Designing a nanobody against a Bacillota acyl carrier protein

The target is an acyl carrier protein from Bacillota.

Target sequence: MQTAYENEIKERVIEVVKRNSMFNAENVSESSNIRRDHGIDSIKMVELVVDLEDEFDIEVDSCSLSFENFSTVELIIRYVIGKAGNGGEA

Starting nanobody, numbered sequentially along the chain: QVQLVESGGGLVQPGRSLRLSCAASGYTGTFKYMAWYRQAPGKQRELVASILSSGYPAYADSVKGRFTISRDNGKNTVYLQMNSLKPEDTAVYYCNVQVRKYWGQGTQVTVSS

In silico complex, binder last:
């Protein structure tokens, strides 16, 4: 089921972002901007991306390490779903 | 079983340099993420520099242009070259591998005239 699978990914992404937040971690949501709302600057974003790679067993190329791809939690969720989608369903 | 051994700390005068090393053992692959953190008395531990297995480095703004992180993947060892040291760089420096998972015991860096 797409909805149950995607909801699991959303919940796990939110938890990863919370543990990487510098402030306001309790208010992490899909609409959050990770730099503005949670203090995740460029050096912290690399840490976040590596944490996501470990959580979801995916690989993020260094050339994809940018706020264009990772500025909001919603974008992060979409990125993870896209990376996991080819092997996510039997 | 991952063990981290840090070295290279010490007492130096401002403007001088130190090179920190951290050797990781107990792992048969290459760590994706290696980093240096530091903690000054009464302050929270802060991320100083990180480096990926690809060689991609990142730095805190406070150390850009003065510190250089590097690694030797064959030895699972990370280095921090600290140039132009300032009194505000005084801290215990910790090696970290796998985002905040494995930590060394720390090495003291003191910059004082």

All structures and outcomes below come from computation, and none has been verified by measurement.

1. What follows from mutating the binder's Ala58 to Asn in CDR2 and Val99 to Ser in CDR3? Prediction: The modelled interface deteriorates sharply. In the starting design, Ala58 rests against the target's Ile43, and Val99 against its Glu47 and Val50, whereas the mutant cannot be placed reliably. Both mutations put polar groups beside hydrocarbon, a plausible cost, but their effects cannot be separated. The starting design remains the incumbent.

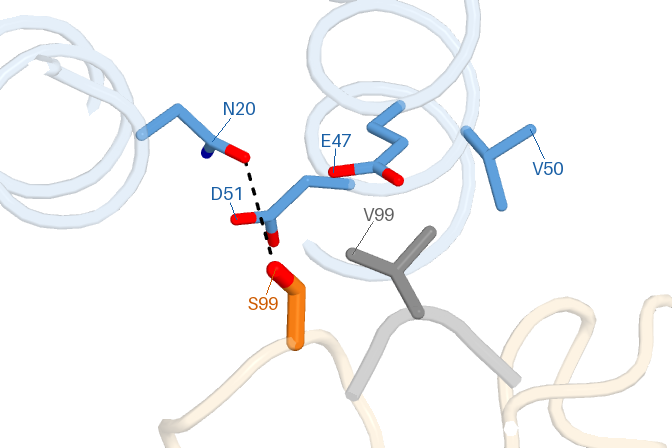
Val99 to Ser near target Asn20, Glu47, Val50 and Asp51, with the old side chain gray, the new one orange and target residues blue. Throughout, dashed lines are the polar contacts of just the one model drawn; the text counts only contacts that most of the models share.

2. How does the binder fare with Ala58 to Ser alone? Prediction: Predicted binding is essentially unchanged. Serine lies against the target's Ile43 just as alanine does, suggesting room for a small hydroxyl group. The mutation is not kept at this step.

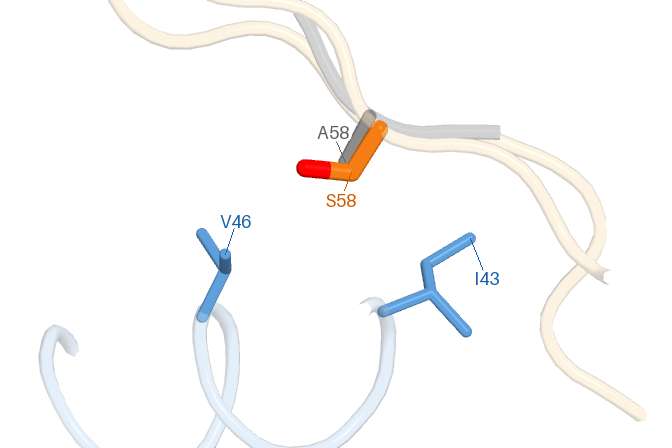
Ala58 to Ser, with target Ile43 and Val46.

3. What is the effect of Lys32 to Arg in CDR1 together with Tyr59 to Val in CDR2? Prediction: The pair is favored by the calculation. Arginine preserves lysine's salt bridge to the target's Glu53 and adds a hydrogen bond to the backbone of Val60, as its broad guanidinium group allows. Binder residue 59 only grazes the target's Ile43 before and after, while binder Tyr56 gains contact with target Ser62. The added hydrogen bond may help, though neither mutation is tested alone. Both enter the new incumbent.

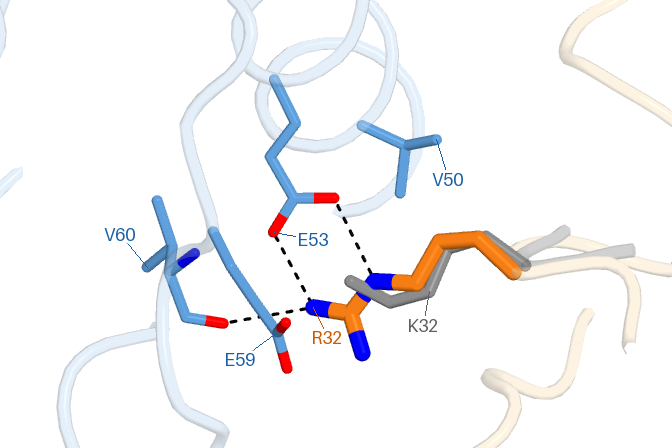
Lys32 to Arg, with target Val50, Glu53, Glu59 and Val60.

4. What happens on changing the binder's Tyr56 to Lys in CDR2? Prediction: The mutation is predicted to impair binding. The tyrosine lies against the target's loop residue Leu65 and nearby Ser62, whereas lysine loses Leu65 and only brushes Ser62. A flexible, charged chain probably covers this patch less well than a ring. Binder Tyr33 picks up contact with target Val46, but the incumbent stands.

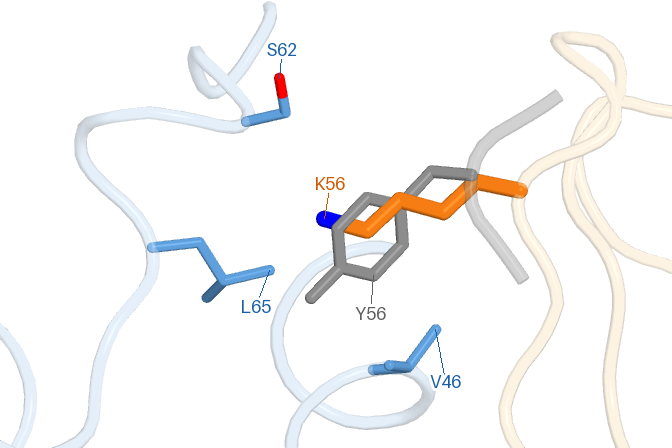
Tyr56 to Lys, with target Val46, Ser62 and Leu65.

5. And Tyr56 to Met at the same position? Prediction: This variant is inferior by the score. Hydrophobic methionine holds on to the target's Leu65 but gives up Ser62. Taken with the lysine result, this suggests that the breadth of the aromatic ring matters. Tyr56 stays.

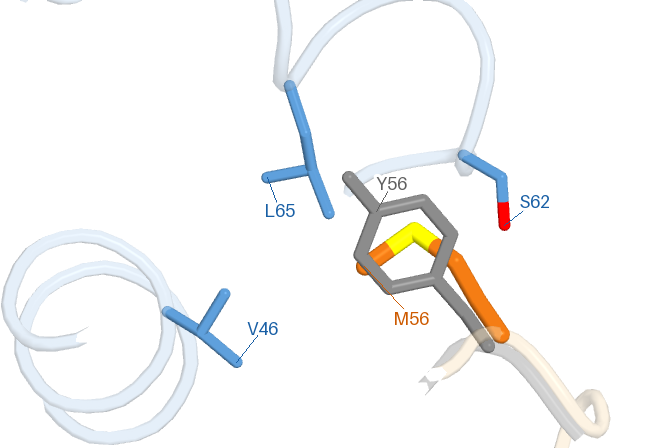
Tyr56 to Met, with target Val46, Ser62 and Leu65.

6. What does Ala58 to Ser do in the binder that now carries Arg32 and Val59? Prediction: The modelled interface improves. Either side chain touches the target's Ile43, so the contacts do not explain the gain. The difference from step 2 may reflect the changed background, including neighboring Val59, or variability in the calculation. Ser58 joins the incumbent.

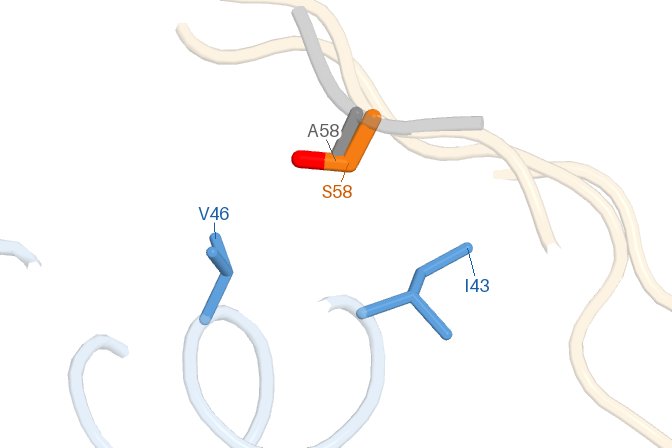
Ala58 to Ser, with target Ile43 and Val46.

7. How does the binder respond to Tyr33 to Ile in CDR1 with Ser50 to Asp in CDR2? Prediction: Predicted binding is reduced. The binder adopts a different pose. Tyr33 covers the target's Glu47 and Val50, but isoleucine instead meets Ser42, Ile43 and Val46. Binder Ser50 only skims the target's Ile43 and Val46, while aspartate donates no proton but accepts a hydrogen bond from Ser42. These new contacts apparently do not make up for the original arrangement, and both mutations are dropped.

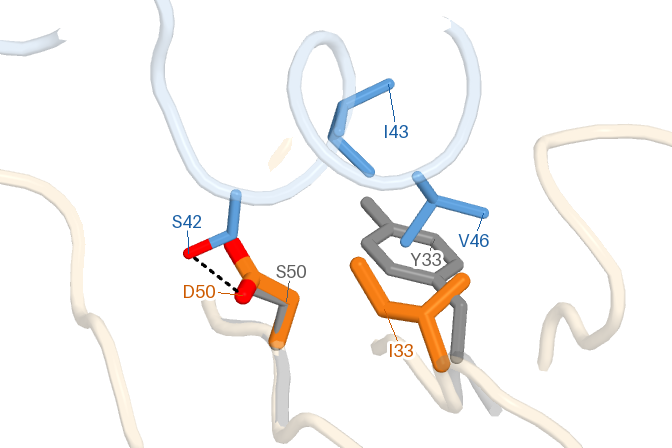
Tyr33 to Ile and Ser50 to Asp, with the old binder laid onto the new pose beside target Ser42, Ile43 and Val46.

8. What comes of Thr28 to Ile in the binder's CDR1? Prediction: The calculation shows no clear preference. Neither side chain makes lasting contact with the target, so the added hydrophobic surface presumably has nothing to cover. The incumbent keeps Thr28.

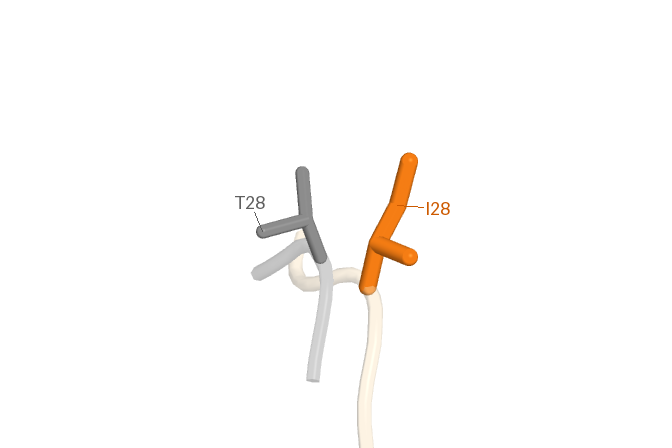
Thr28 to Ile, with no target residue close enough to draw.

9. What if CDR1 receives both Arg32 to Lys and Tyr33 to Glu? Prediction: The pair is strongly disfavored by the calculation. No dependable binding pose emerges. The mutations remove the arginine that reaches the target's Glu53 and Val60 and the ring that covers its Glu47 and Val50. Since the starting design accommodates Lys32, suspicion falls on a negative charge placed near target Glu47, though this step does not isolate it. Neither is kept.

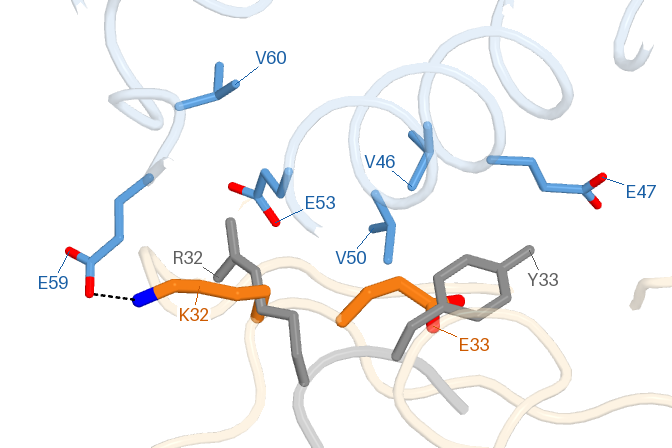
Arg32 to Lys and Tyr33 to Glu, with target Val46, Glu47, Val50, Glu53, Glu59 and Val60.

10. What is the result of combining the binder's Arg32 to Ile with Ser50 to Tyr? Prediction: Predicted binding is greatly reduced. The model finds no trustworthy arrangement of the complex. Isoleucine cannot supply arginine's salt bridge to target Glu53 or its hydrogen bond to the Val60 backbone, and tyrosine may crowd target Ile43 and Val46, which serine only just reaches. Either could be responsible, and the incumbent stands.

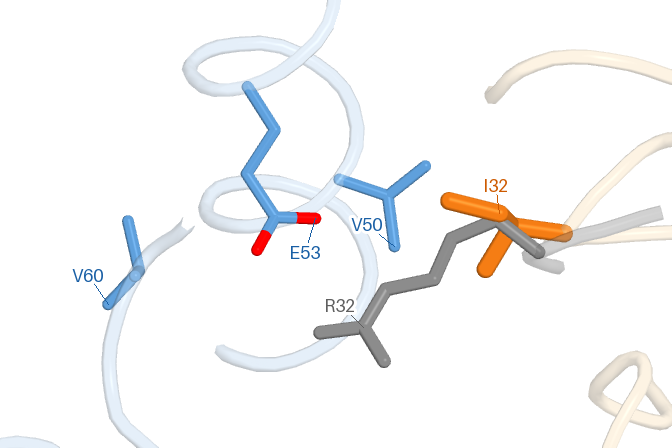
Arg32 to Ile, with target Val50, Glu53 and Val60.

11. How does Ser54 to Asp in CDR2 affect the design? Prediction: The mutation is predicted to improve binding. Both side chains form a hydrogen bond with the target's Ser62. A charged carboxylate may be the stronger partner for that hydroxyl, although the contacts alone do not establish this. Asp54 is carried into the incumbent.

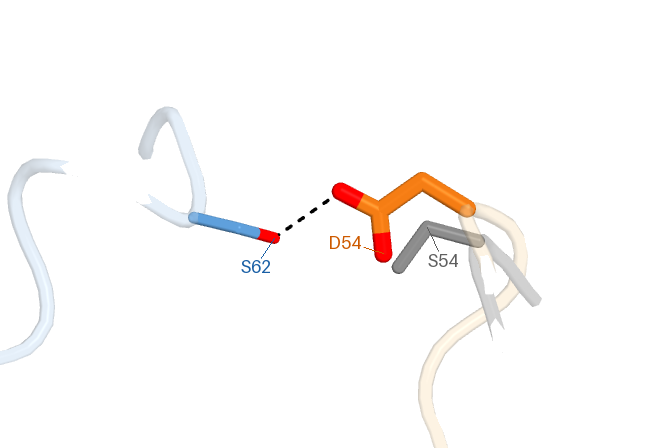
Ser54 to Asp, with target Ser62.

12. What do Ser50 to Asn and Val59 to Pro do together in CDR2? Prediction: The modelled interface deteriorates. Asparagine turns serine's glancing contacts into a hydrogen bond with the target's Ile43 backbone and a closer fit against Val46, while proline, like valine, hardly reaches Ile43. However, binder Ser58 loses its contact with Ile43, and binder Arg100 no longer lies near target Lys44. The larger asparagine or the rigid proline may shift the fit enough to outweigh the new bond. Both are discarded.

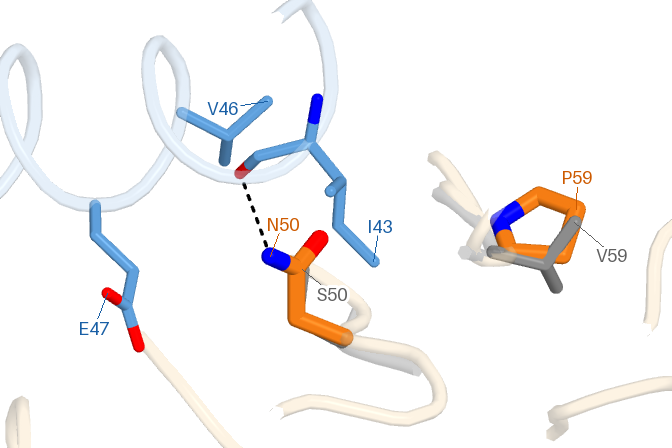
Ser50 to Asn and Val59 to Pro, with target Ile43, Val46 and Glu47.

13. What does the binder's Tyr33 to Asn do on its own? Prediction: It is far inferior by the score. Asparagine still touches the target's Val50 but loses Glu47. A small amide probably cannot cover this stretch of helix as a ring does, a reading that also fits the isoleucine and glutamate variants. Tyr33 is retained.

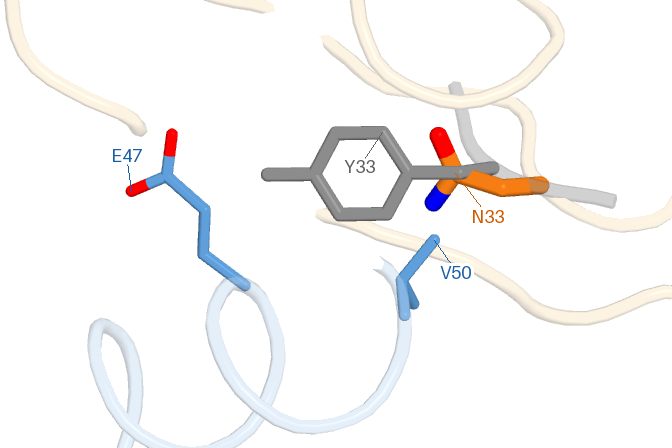
Tyr33 to Asn, with target Glu47 and Val50.

14. What follows from Ser58 to Ile in CDR2? Prediction: The mutation is predicted to impair binding severely. Isoleucine keeps serine's contact with the target's Ile43 and also reaches Val46, so a simple loss of contact is not the cause. Its branched bulk may disturb a close fit that accommodates alanine or serine, which could also apply to asparagine in step 1. Ser58 stays.

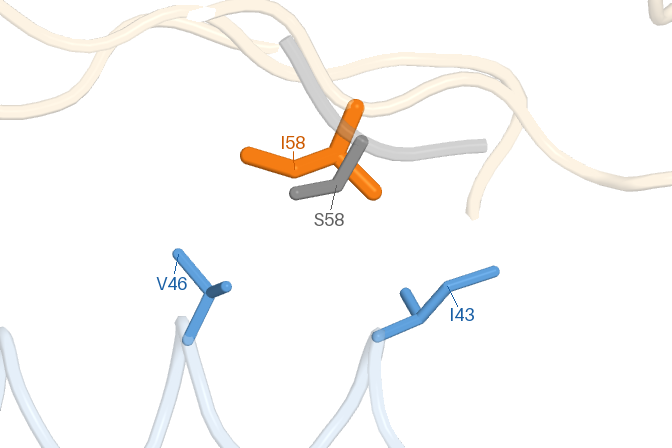
Ser58 to Ile, with target Ile43 and Val46.

15. How does Thr30 to Asn in CDR1 compare with the incumbent? Prediction: The two are about level by the score. Neither residue engages the target consistently, so exchanging one small polar group for another probably matters little. Thr30 remains.

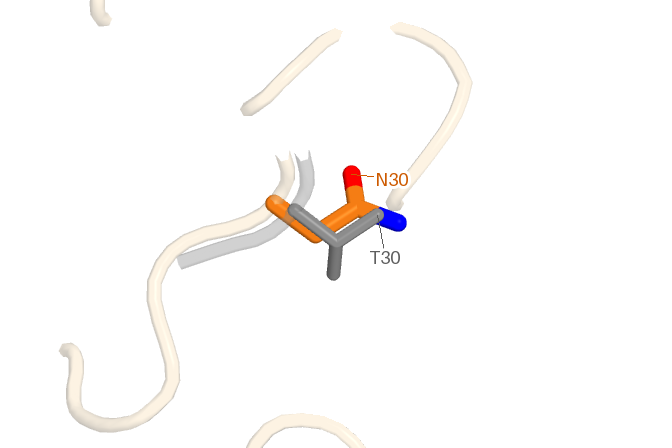
Thr30 to Asn, with no target residue close enough to draw.

16. What is the effect of the binder's Asp54 to Leu? Prediction: Predicted binding falls steeply. Leucine resembles aspartate in shape, but its side chain cannot form the hydrogen bond to target Ser62 and finds no other stable contact. This points to polarity as a requirement, and Asp54 is kept.

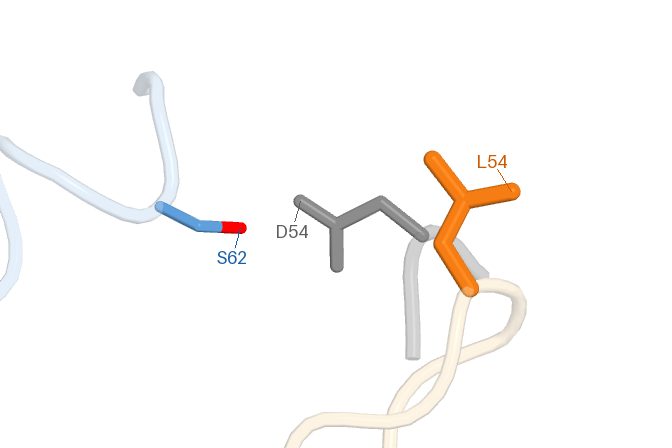
Asp54 to Leu, with target Ser62.

17. And what of Asp54 to Gln? Prediction: The mutation is disfavored by the calculation. Glutamine loses the hydrogen bond to target Ser62 and merely brushes Glu59, although binder Tyr56 gains a hydrogen bond to the target's Leu65 backbone. Comparing serine, aspartate, leucine and glutamine suggests that this position needs a side chain both polar and short. The incumbent is unchanged.

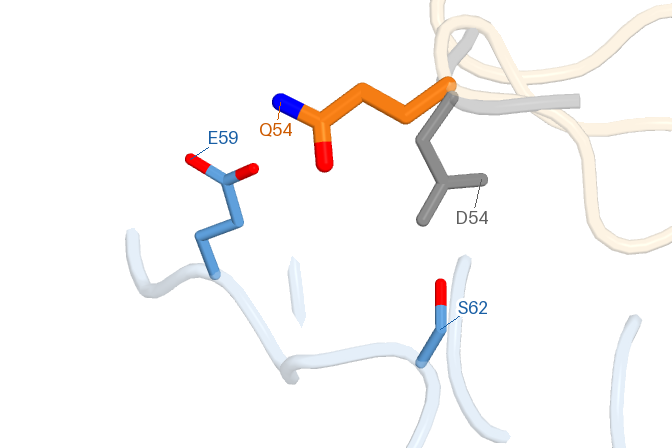
Asp54 to Gln, with target Glu59 and Ser62.

18. What happens with Arg100 to Lys in CDR3? Prediction: Predicted binding is reduced. Arginine forms salt bridges with the target's Glu47 and Asp51 and a hydrogen bond with Asn20. Lysine loses all of these yet remains near the like-charged target Lys44. The site seems to need the spread of hydrogen-bond donors that guanidinium offers, beyond charge alone. Arg100 stays.

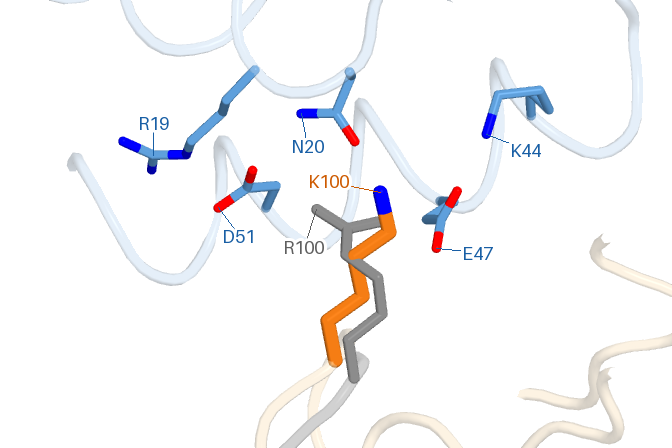
Arg100 to Lys, with target Arg19, Asn20, Lys44, Glu47 and Asp51.

The best design overall is the incumbent from step 11, carrying Lys32 to Arg, Ser54 to Asp, Ala58 to Ser and Tyr59 to Val. Its predicted binding is greatly improved over the start, with moderate confidence in the modelled interface.

Final sequence: QVQLVESGGGLVQPGRSLRLSCAASGYTGTFRYMAWYRQAPGKQRELVASILSDGYPSVADSVKGRFTISRDNGKNTVYLQMNSLKPEDTAVYYCNVQVRKYWGQGTQVTVSS

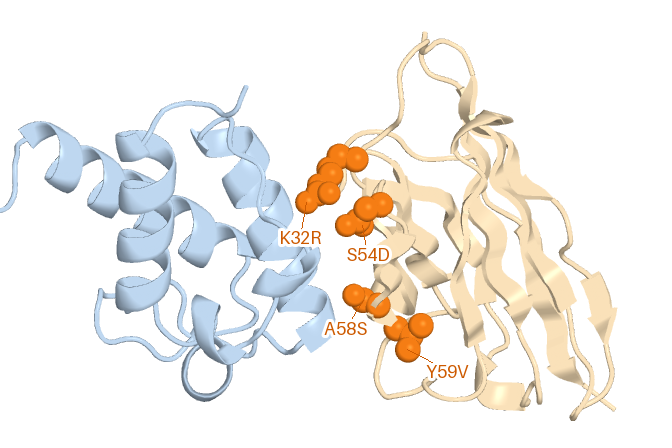
The whole final complex, with the target pale blue, the binder pale orange and side chains that differ from the start as orange spheres.

Against this target, the predictions favor arginines facing the acidic helix: binder Arg100 at target Glu47, Asp51 and Asn20, and binder Arg32 at Glu53 and the Val60 backbone, though Arg32's gain is never separated from Val59's. They favor aromatic rings at binder position 33, over target Glu47 and Val50, and at 56, over Ser62 and Leu65. Position 54 does best with a short polar partner for target Ser62, preferably aspartate, and position 58 with a small residue beside Ile43, preferably serine.

The rest of the modelled interface is not tested individually: binder Leu47, Leu52 and Val99 lie against target Ile43, Val46 and Val50 respectively, and binder Tyr37 forms a hydrogen bond with Glu47. The mutations at binder positions 28 and 30 make little difference.

The predictions argue against replacing either ring with the nonaromatic residues tried, adding bulk at 58, using a long or hydrophobic residue at 54, or substituting lysine at 100. Enlarging Ser50 also warrants caution, although it is only tried alongside other mutations.